Minibinder designs against a bacterial selenoprotein

Target, a bacterial selenoprotein: MKQCSLNDFMEELKPWLDKSHIRSAELSGGDQLTIYFLDGMKNVYQIDDCNEKQIREVVSDLKKKGITVQE

Starting binder: GKLVTLDFYVVFEDGTTYPASVVFDEDDKNNVRFATIDVIRDGKPETVKAMVNVEKEGDRWVVTGARFADEDGNIITAKAYLLN

Modelled complex:
Amino acid sequence: MKQCSLNDFMEELKPWLDKSHIRSAELSGGDQLTIYFLDGMKNVYQIDDCNEKQIREVVSDLKKKGITVQE
Amino acid sequence: GKLVTLDFYVVFEDGTTYPASVVFDEDDKNNVRFATIDVIRDGKPETVKAMVNVEKEGDRWVVTGARFADEDGNIITAKAYLLN
């Protein structure tokens, strides 16, 4: 199974990937992940090389960290 | 797509300043980029990871936000400012 670029993005985010930095996340249209930080900044990531299962795994990992993901 | 290089400086709490840059495809819709910065802290080499937000304003790209961490994931306080 090919690893998509969203996985690389999440690995780079790792130092900030928890509830002490992130207010919530949003998966819109099935192809855009937005990370909303507590300080008002946001990361917008366009997903164009991941299948649904890969995206679902990332969403699950965020939820396991206590981050609300709006879909 | 056309590759863009965005140069900036990072200023740490102790006043030390280091150049940094990110390279990205201007057609890429993502607003976040990552860079590594090799710095000297307390006389010792160290690597700092930067997460920067970029945005196109008119015909040029700017840094709109930045966050920094060390290799162990500890948050580092610093500030980025645009070189050009």
């Amino acid at each position: 199974m090919k690893q998509c670029s969203l996985n690389d993005f999440m690995e780079e985010l790792k130092p900030w990937l928890d509830k002490s930095h992130i207010r919530s996340a949003e998966l819109s249209g099935g192809d855009q992940l937005t990370i909303y930080f507590l300080d008002g900044m946001k990361n917008v990531y366009q997903i164009d090389d991941c299948n649904e299962k890969q995206i679902r795994e990332v969403v699950s990992d965020l939820k396991k960290k206590g981050i609300t993901v709006q879909e | 797509g056309k590759l863009v290089t965005l140069d900036f400086y990072v200023v740490f709490e102790d006043g030390t300043t280091y150049p940094a840059s990110v390279v990205f495809d201007e057609d890429d819709k993502n607003n976040v980029r990552f860079a590594t910065i090799d710095v000297i802290r307390d006389g010792k080499p160290e690597t700092v990871k930067a997460m920067v937000n970029v945005e196109k304003e008119g015909d040029r790209w700017v840094v709109t936000g930045a966050r920094f961490a060390d290799e162990d994931g500890n948050i580092i306080t610093a500030k980025a400012y645009l070189l050009n």

All structures and binding outcomes here were computed predictions, and none was measured experimentally.

The first design changed the starting parent from T to D at position 36, a strand 3 site with no lasting target contact. Per the model, binding relative to the parent moved neither up nor down. The aspartate also stayed off the target, which probably left its charge with little to act on.

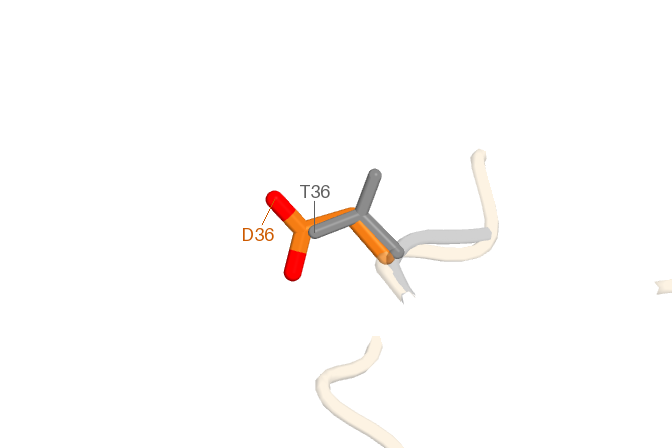
T to D at position 36, with the old side chain gray and the new one orange; target residues, blue in close-ups, were too distant to draw. Each close-up shows one of several predicted models, with close polar atoms joined by dashes; only those that persist from model to model count as bonds in the text.

Next came R to W at position 67 in strand 5, where the arginine lay against target W16 and F37 and formed a salt bridge with D39. The variant's predicted binding paralleled the parent's. The tryptophan kept those neighbors, added target H21 and M41, and hydrogen bonded to D39. The wider packing may have been offset by losing the salt bridge and binder N53's hydrogen bond to the target K42 backbone.

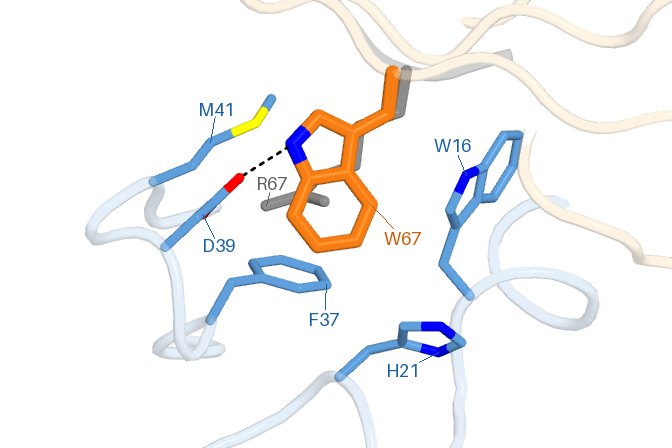
R to W at position 67, with target W16, H21, F37, D39 and M41.

I to L at position 75 altered a loop residue touching target W16 and H21. Judged against the parent, it conferred no real change in predicted binding. Leucine kept only H21, while binder F34 picked up target W16, perhaps compensating.

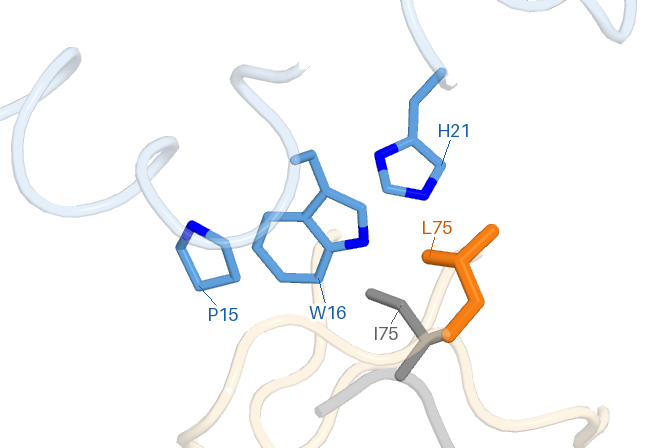
I to L at position 75, with target P15, W16 and H21.

I to P at position 75 replaced the same neighbor of target W16 and H21. This mutant was expected to bind much as the parent did. Proline only grazed H21, and the salt bridge from binder K49 to target E12 disappeared, suggesting that neither the isoleucine nor that bridge was essential.

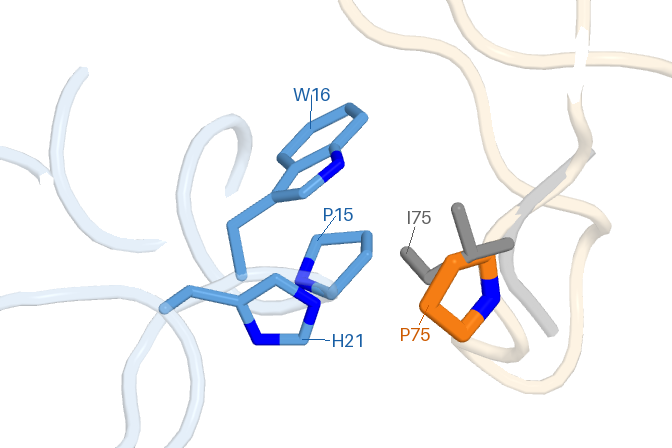
I to P at position 75, with target P15, W16 and H21.

F to Y at position 68 added a hydroxyl to a strand 5 residue that just brushed target W16. Modelled binding moved downward from the parent's. The binder could not be placed reliably on the target, so no contacts were available to explain the drop.

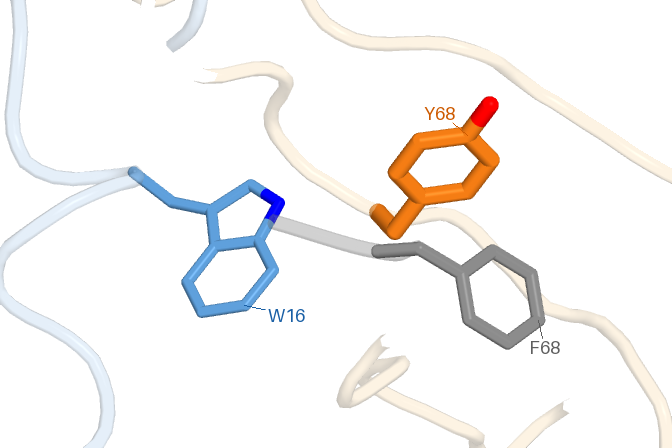
F to Y at position 68, with target W16.

One design combined N to T at position 31, F to Y at position 34 and R to E at position 67. Binder N31, in a loop, had hydrogen bonded to the backbone of target K42 and V44. Binder F34, in strand 3, had touched target F9 and E12, and binder R67 had paired with target D39. The variant underperformed the parent in predicted binding. Threonine held V44 but lost K42, tyrosine touched only E12, and glutamate put a negative charge beside D39. Binder N53 also lost its hydrogen bonds to the target. Repulsion and lost bonds were plausible causes, but no single mutation could be blamed.

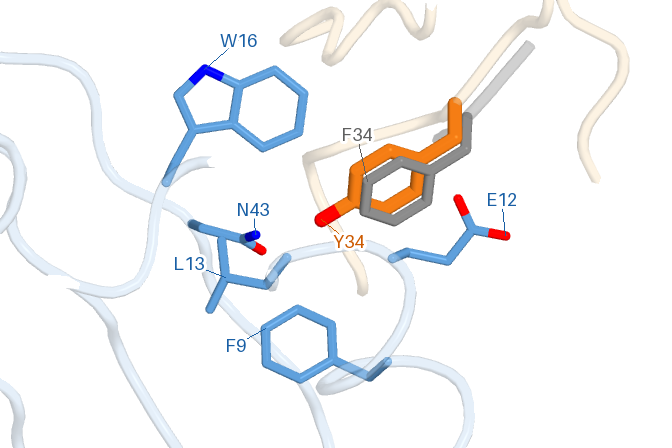
F to Y at position 34 in the combined design, with target F9, E12, L13, W16 and N43.

V to F at position 32 enlarged a strand 3 residue resting on target F9 and N43. Judged against the parent, it left computed binding about the same. The ring also reached target V44 and Y45, so the site apparently had room for bulk without rewarding it.

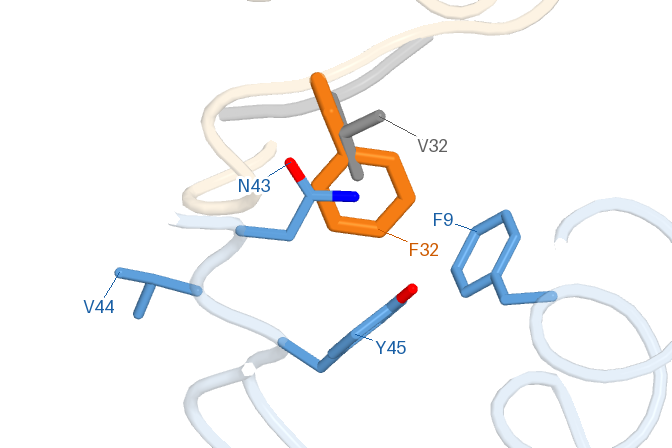
V to F at position 32, with target F9, N43, V44 and Y45.

V to P at position 32, M to F at position 51 and I to P at position 75 came together. On the target, the valine had touched F9 and N43, the strand 4 methionine L13, W16 and F37, and the isoleucine W16 and H21. The mutant was expected to bind less avidly than the parent, and its placement on the target was uncertain. Proline at 75 had been tolerated alone, so a proline disrupting strand 3 or a rigid ring at 51 seemed likelier causes, though neither was isolated.

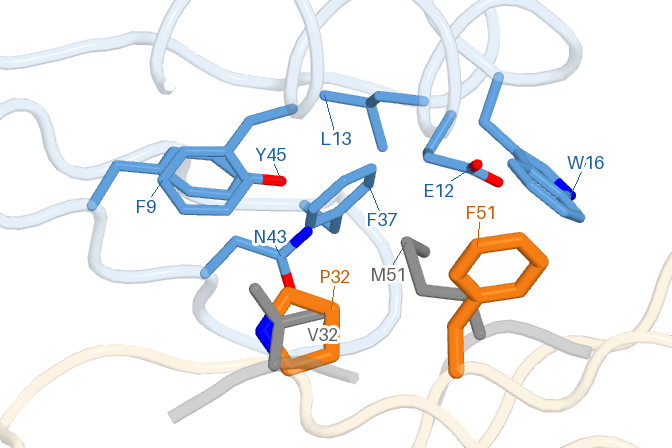
M to F at position 51 and V to P at position 32, with target F9, E12, L13, W16, F37, N43 and Y45.

K to S at position 2 removed a charge from a loop outside the interface. Per the model, binding stayed level with the parent's. Serine found no target partner either.

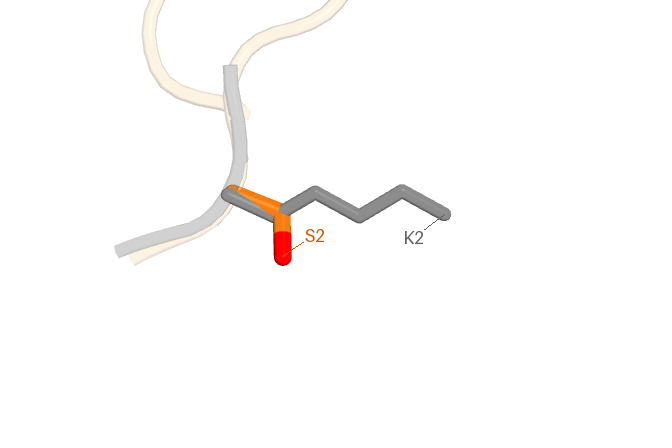
K to S at position 2, with no target residue near enough to draw.

F to Y at position 34 was then made alone, on the ring that lay against F9 and E12 of the target helix. In predicted binding this variant far outperformed the parent, and it became the new parent. Tyrosine touched only E12, while binder K49 lost its salt bridge and binder M51 lost target F37. These contacts did not explain the gain, although a hydroxyl might suit the polar surroundings of E12. The earlier combination containing this tyrosine had therefore probably suffered from the mutation at 31, at 67, or both.

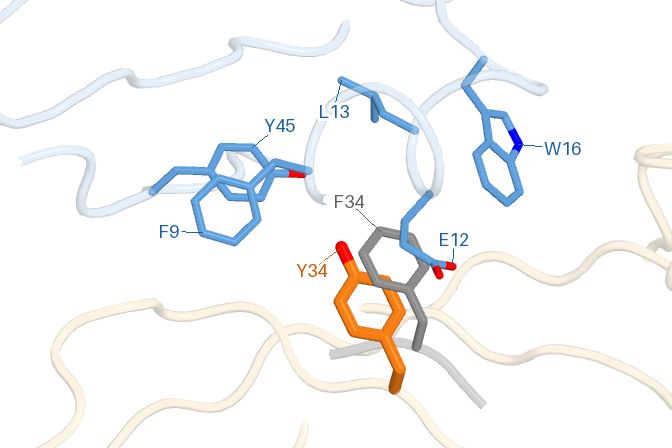
F to Y at position 34, with target F9, E12, L13, W16 and Y45.

Y to K at position 18 changed a strand 2 residue with no persistent target contact. Judged against the new parent, it conferred no appreciable change in modelled binding. The lysine likewise stayed clear of the target.

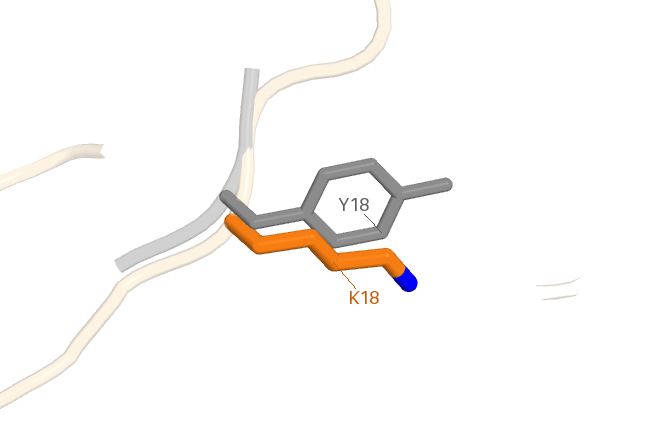
Y to K at position 18, with no target residue near enough to draw.

N to K at position 74 added a charge at a loop site that did not engage the target. The mutant was expected to bind as the parent did, presumably because lysine made no lasting contact either.

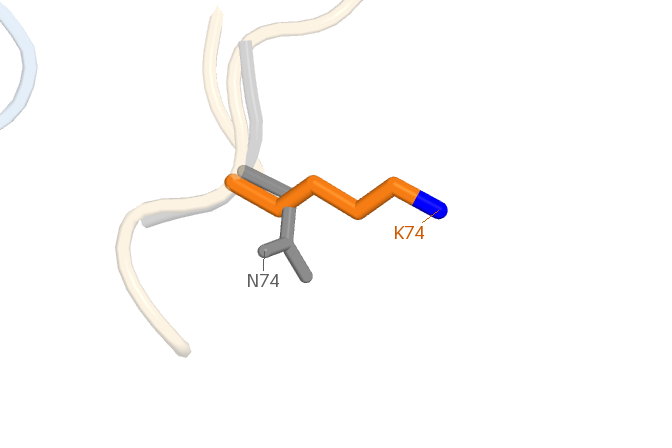
N to K at position 74, with no target residue near enough to draw.

R to H at position 67 shortened the side chain that lay across target W16 and F37 and paired with D39. Predicted binding moved downward from the parent's. Histidine kept the packing and added target M41, but offered D39 only a hydrogen bond, and binder N53 lost its bond to target K42. Tryptophan had made a similar trade on the earlier parent without cost, so the smaller ring may have buried too little surface to make up for the salt bridge.

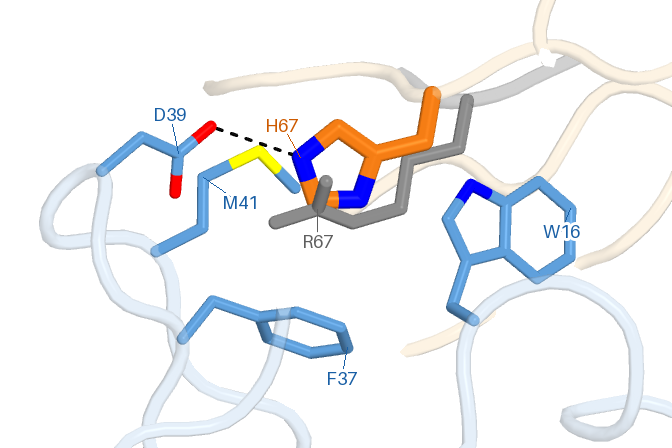
R to H at position 67, with target W16, F37, D39 and M41.

N to Y at position 30 replaced a loop residue that touched target Y45 and Q46 and hydrogen bonded to the Q46 backbone. The variant's computed binding fell far short of the parent's. Tyrosine retained only the Y45 contact, suggesting that a small amide fitted this target strand much better than a bulky ring.

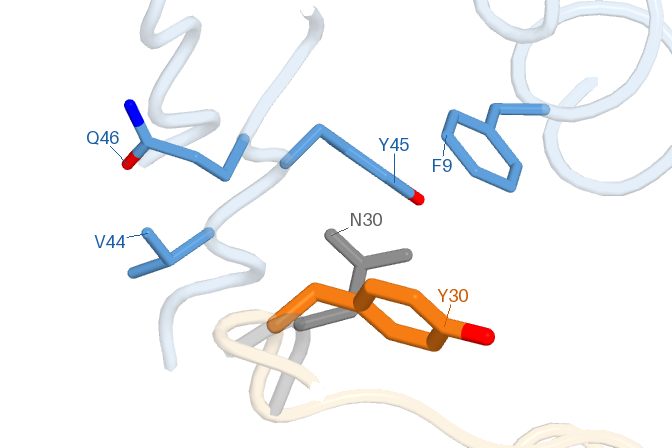
N to Y at position 30, with target F9, V44, Y45 and Q46.

N to F at position 31 replaced the residue that nestled against target N43 and V44 and bonded to the K42 and V44 backbone. Judged against the parent, it conferred greatly diminished predicted binding. Phenylalanine held no stable contact, even through its backbone, and binder R67 lost its salt bridge. A ring unable to replace the amide's hydrogen bonds probably unseated this part of the loop.

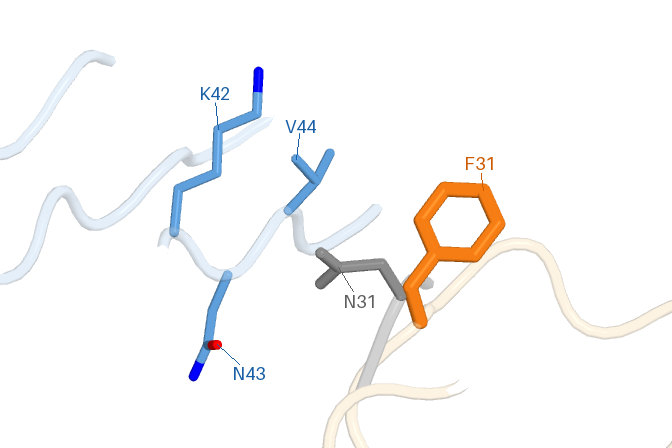
N to F at position 31, with target K42, N43 and V44.

V to T at position 23, T to E at position 36 and V to I at position 63 changed sites in strands 2, 3 and 5, all outside the interface. The mutant was expected to bind more avidly than the parent, and all three mutations were carried forward. None of the new residues engaged the target, so contacts did not explain the gain, and no one mutation could be credited.

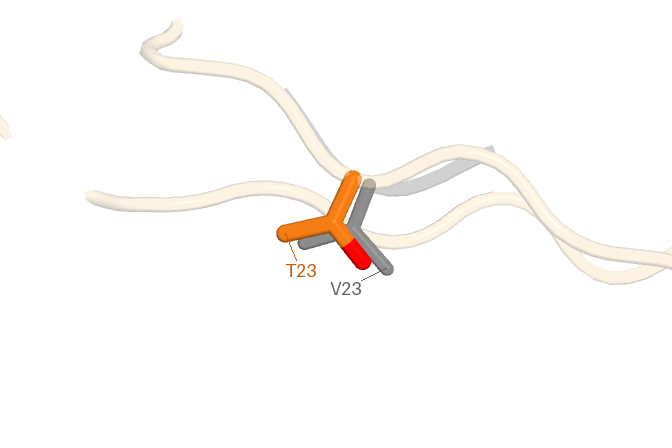
V to T at position 23, with no target residue near enough to draw.

G to M at position 73 put a side chain on a loop residue that only skimmed target P15. Per the model, binding moved downward from the parent's. Methionine lay against target P15 and W16, and contacts shifted elsewhere: binder Y34 and K49 gained target W16, while binder M51 and N53 lost target L13 and M41, respectively. The added bulk, or the loss of glycine's flexibility, may have seated the binder less well.

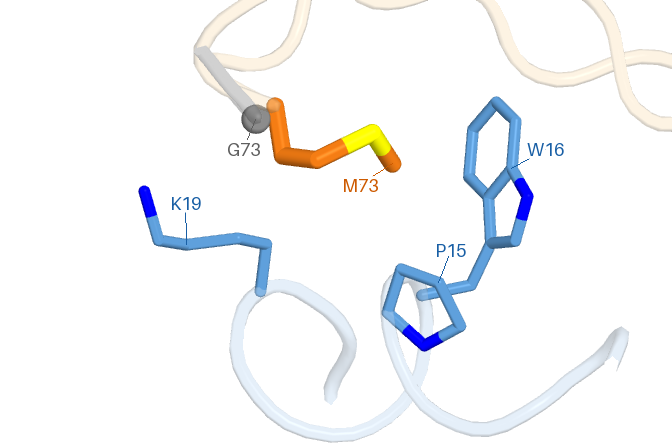
G to M at position 73, with the old binder laid onto the new pose beside target P15, W16 and K19.

N to R at position 31 put a long, charged side chain where asparagine bonded to the backbone of target K42 and V44. The variant underperformed the parent by a wide margin in predicted binding. Arginine kept only a glancing contact with V44. Polarity alone was apparently not enough, and the site seemed to need asparagine's short reach and geometry.

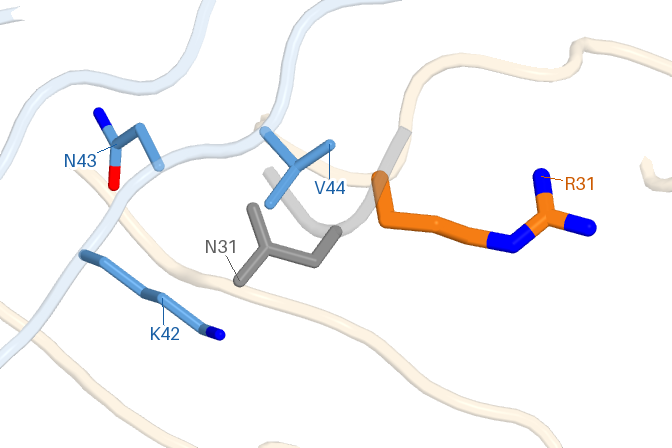
N to R at position 31, with target K42, N43 and V44.

R to H at position 33 changed a strand 3 residue with no sustained target contact. Judged against the parent, it conferred improved predicted binding and was kept. Histidine also stayed off the target, but neighboring binder Y34 gained a hydrogen bond to target Y45, while binder N30 lost its packing against target Q46. The benefit may have been indirect, through the placement of Y34.

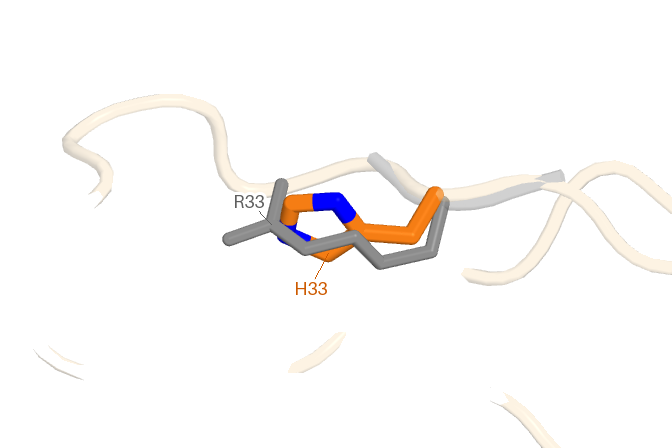
R to H at position 33, with no target residue near enough to draw.

That design was the best overall, with a confidently modelled interface and predicted binding far better than the start's. It carried V to T at position 23, R to H at position 33, F to Y at position 34, T to E at position 36 and V to I at position 63.

Final binder: GKLVTLDFYVVFEDGTTYPASVTFDEDDKNNVHYAEIDVIRDGKPETVKAMVNVEKEGDRWVITGARFADEDGNIITAKAYLLN

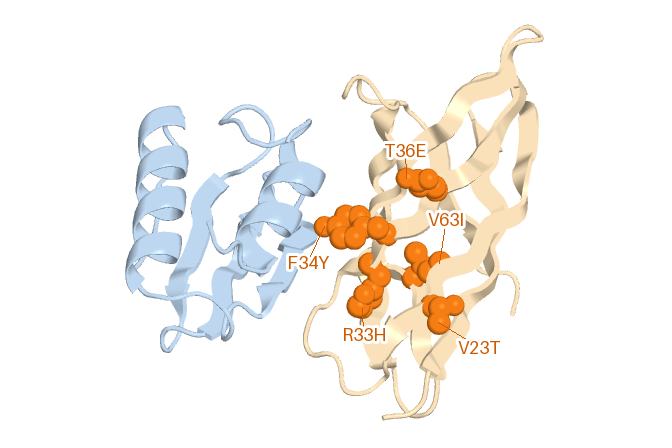
The final complex, with the target pale blue, the binder pale orange and side chains that differ from the start as orange spheres.

The predictions favored small amides along the target strand from K42 to Q46. Binder N30 and N31 hydrogen bonded to its backbone and were the costliest to replace, and binder N53, never varied, bonded there too. Position 34 favored tyrosine over phenylalanine, and in the final model it hydrogen bonded to target E12 and Y45. Binder M51, R67, A69 and I75 packed around target W16, with arginine at 67 also pairing with target D39, though tryptophan served about as well there. Away from direct contact, the predictions favored binder H33 and, as a group, T23, E36 and I63.

Binder positions 32 and 75 tolerated the single mutations tried, without gain. The predictions argued against bulky residues at 30 or 31, histidine at 67, tyrosine at 68 and methionine at 73. Less certainly, since they appeared only in combinations, they also disfavored threonine at 31, proline at 32, phenylalanine at 51 and a negative charge at 67 facing target D39.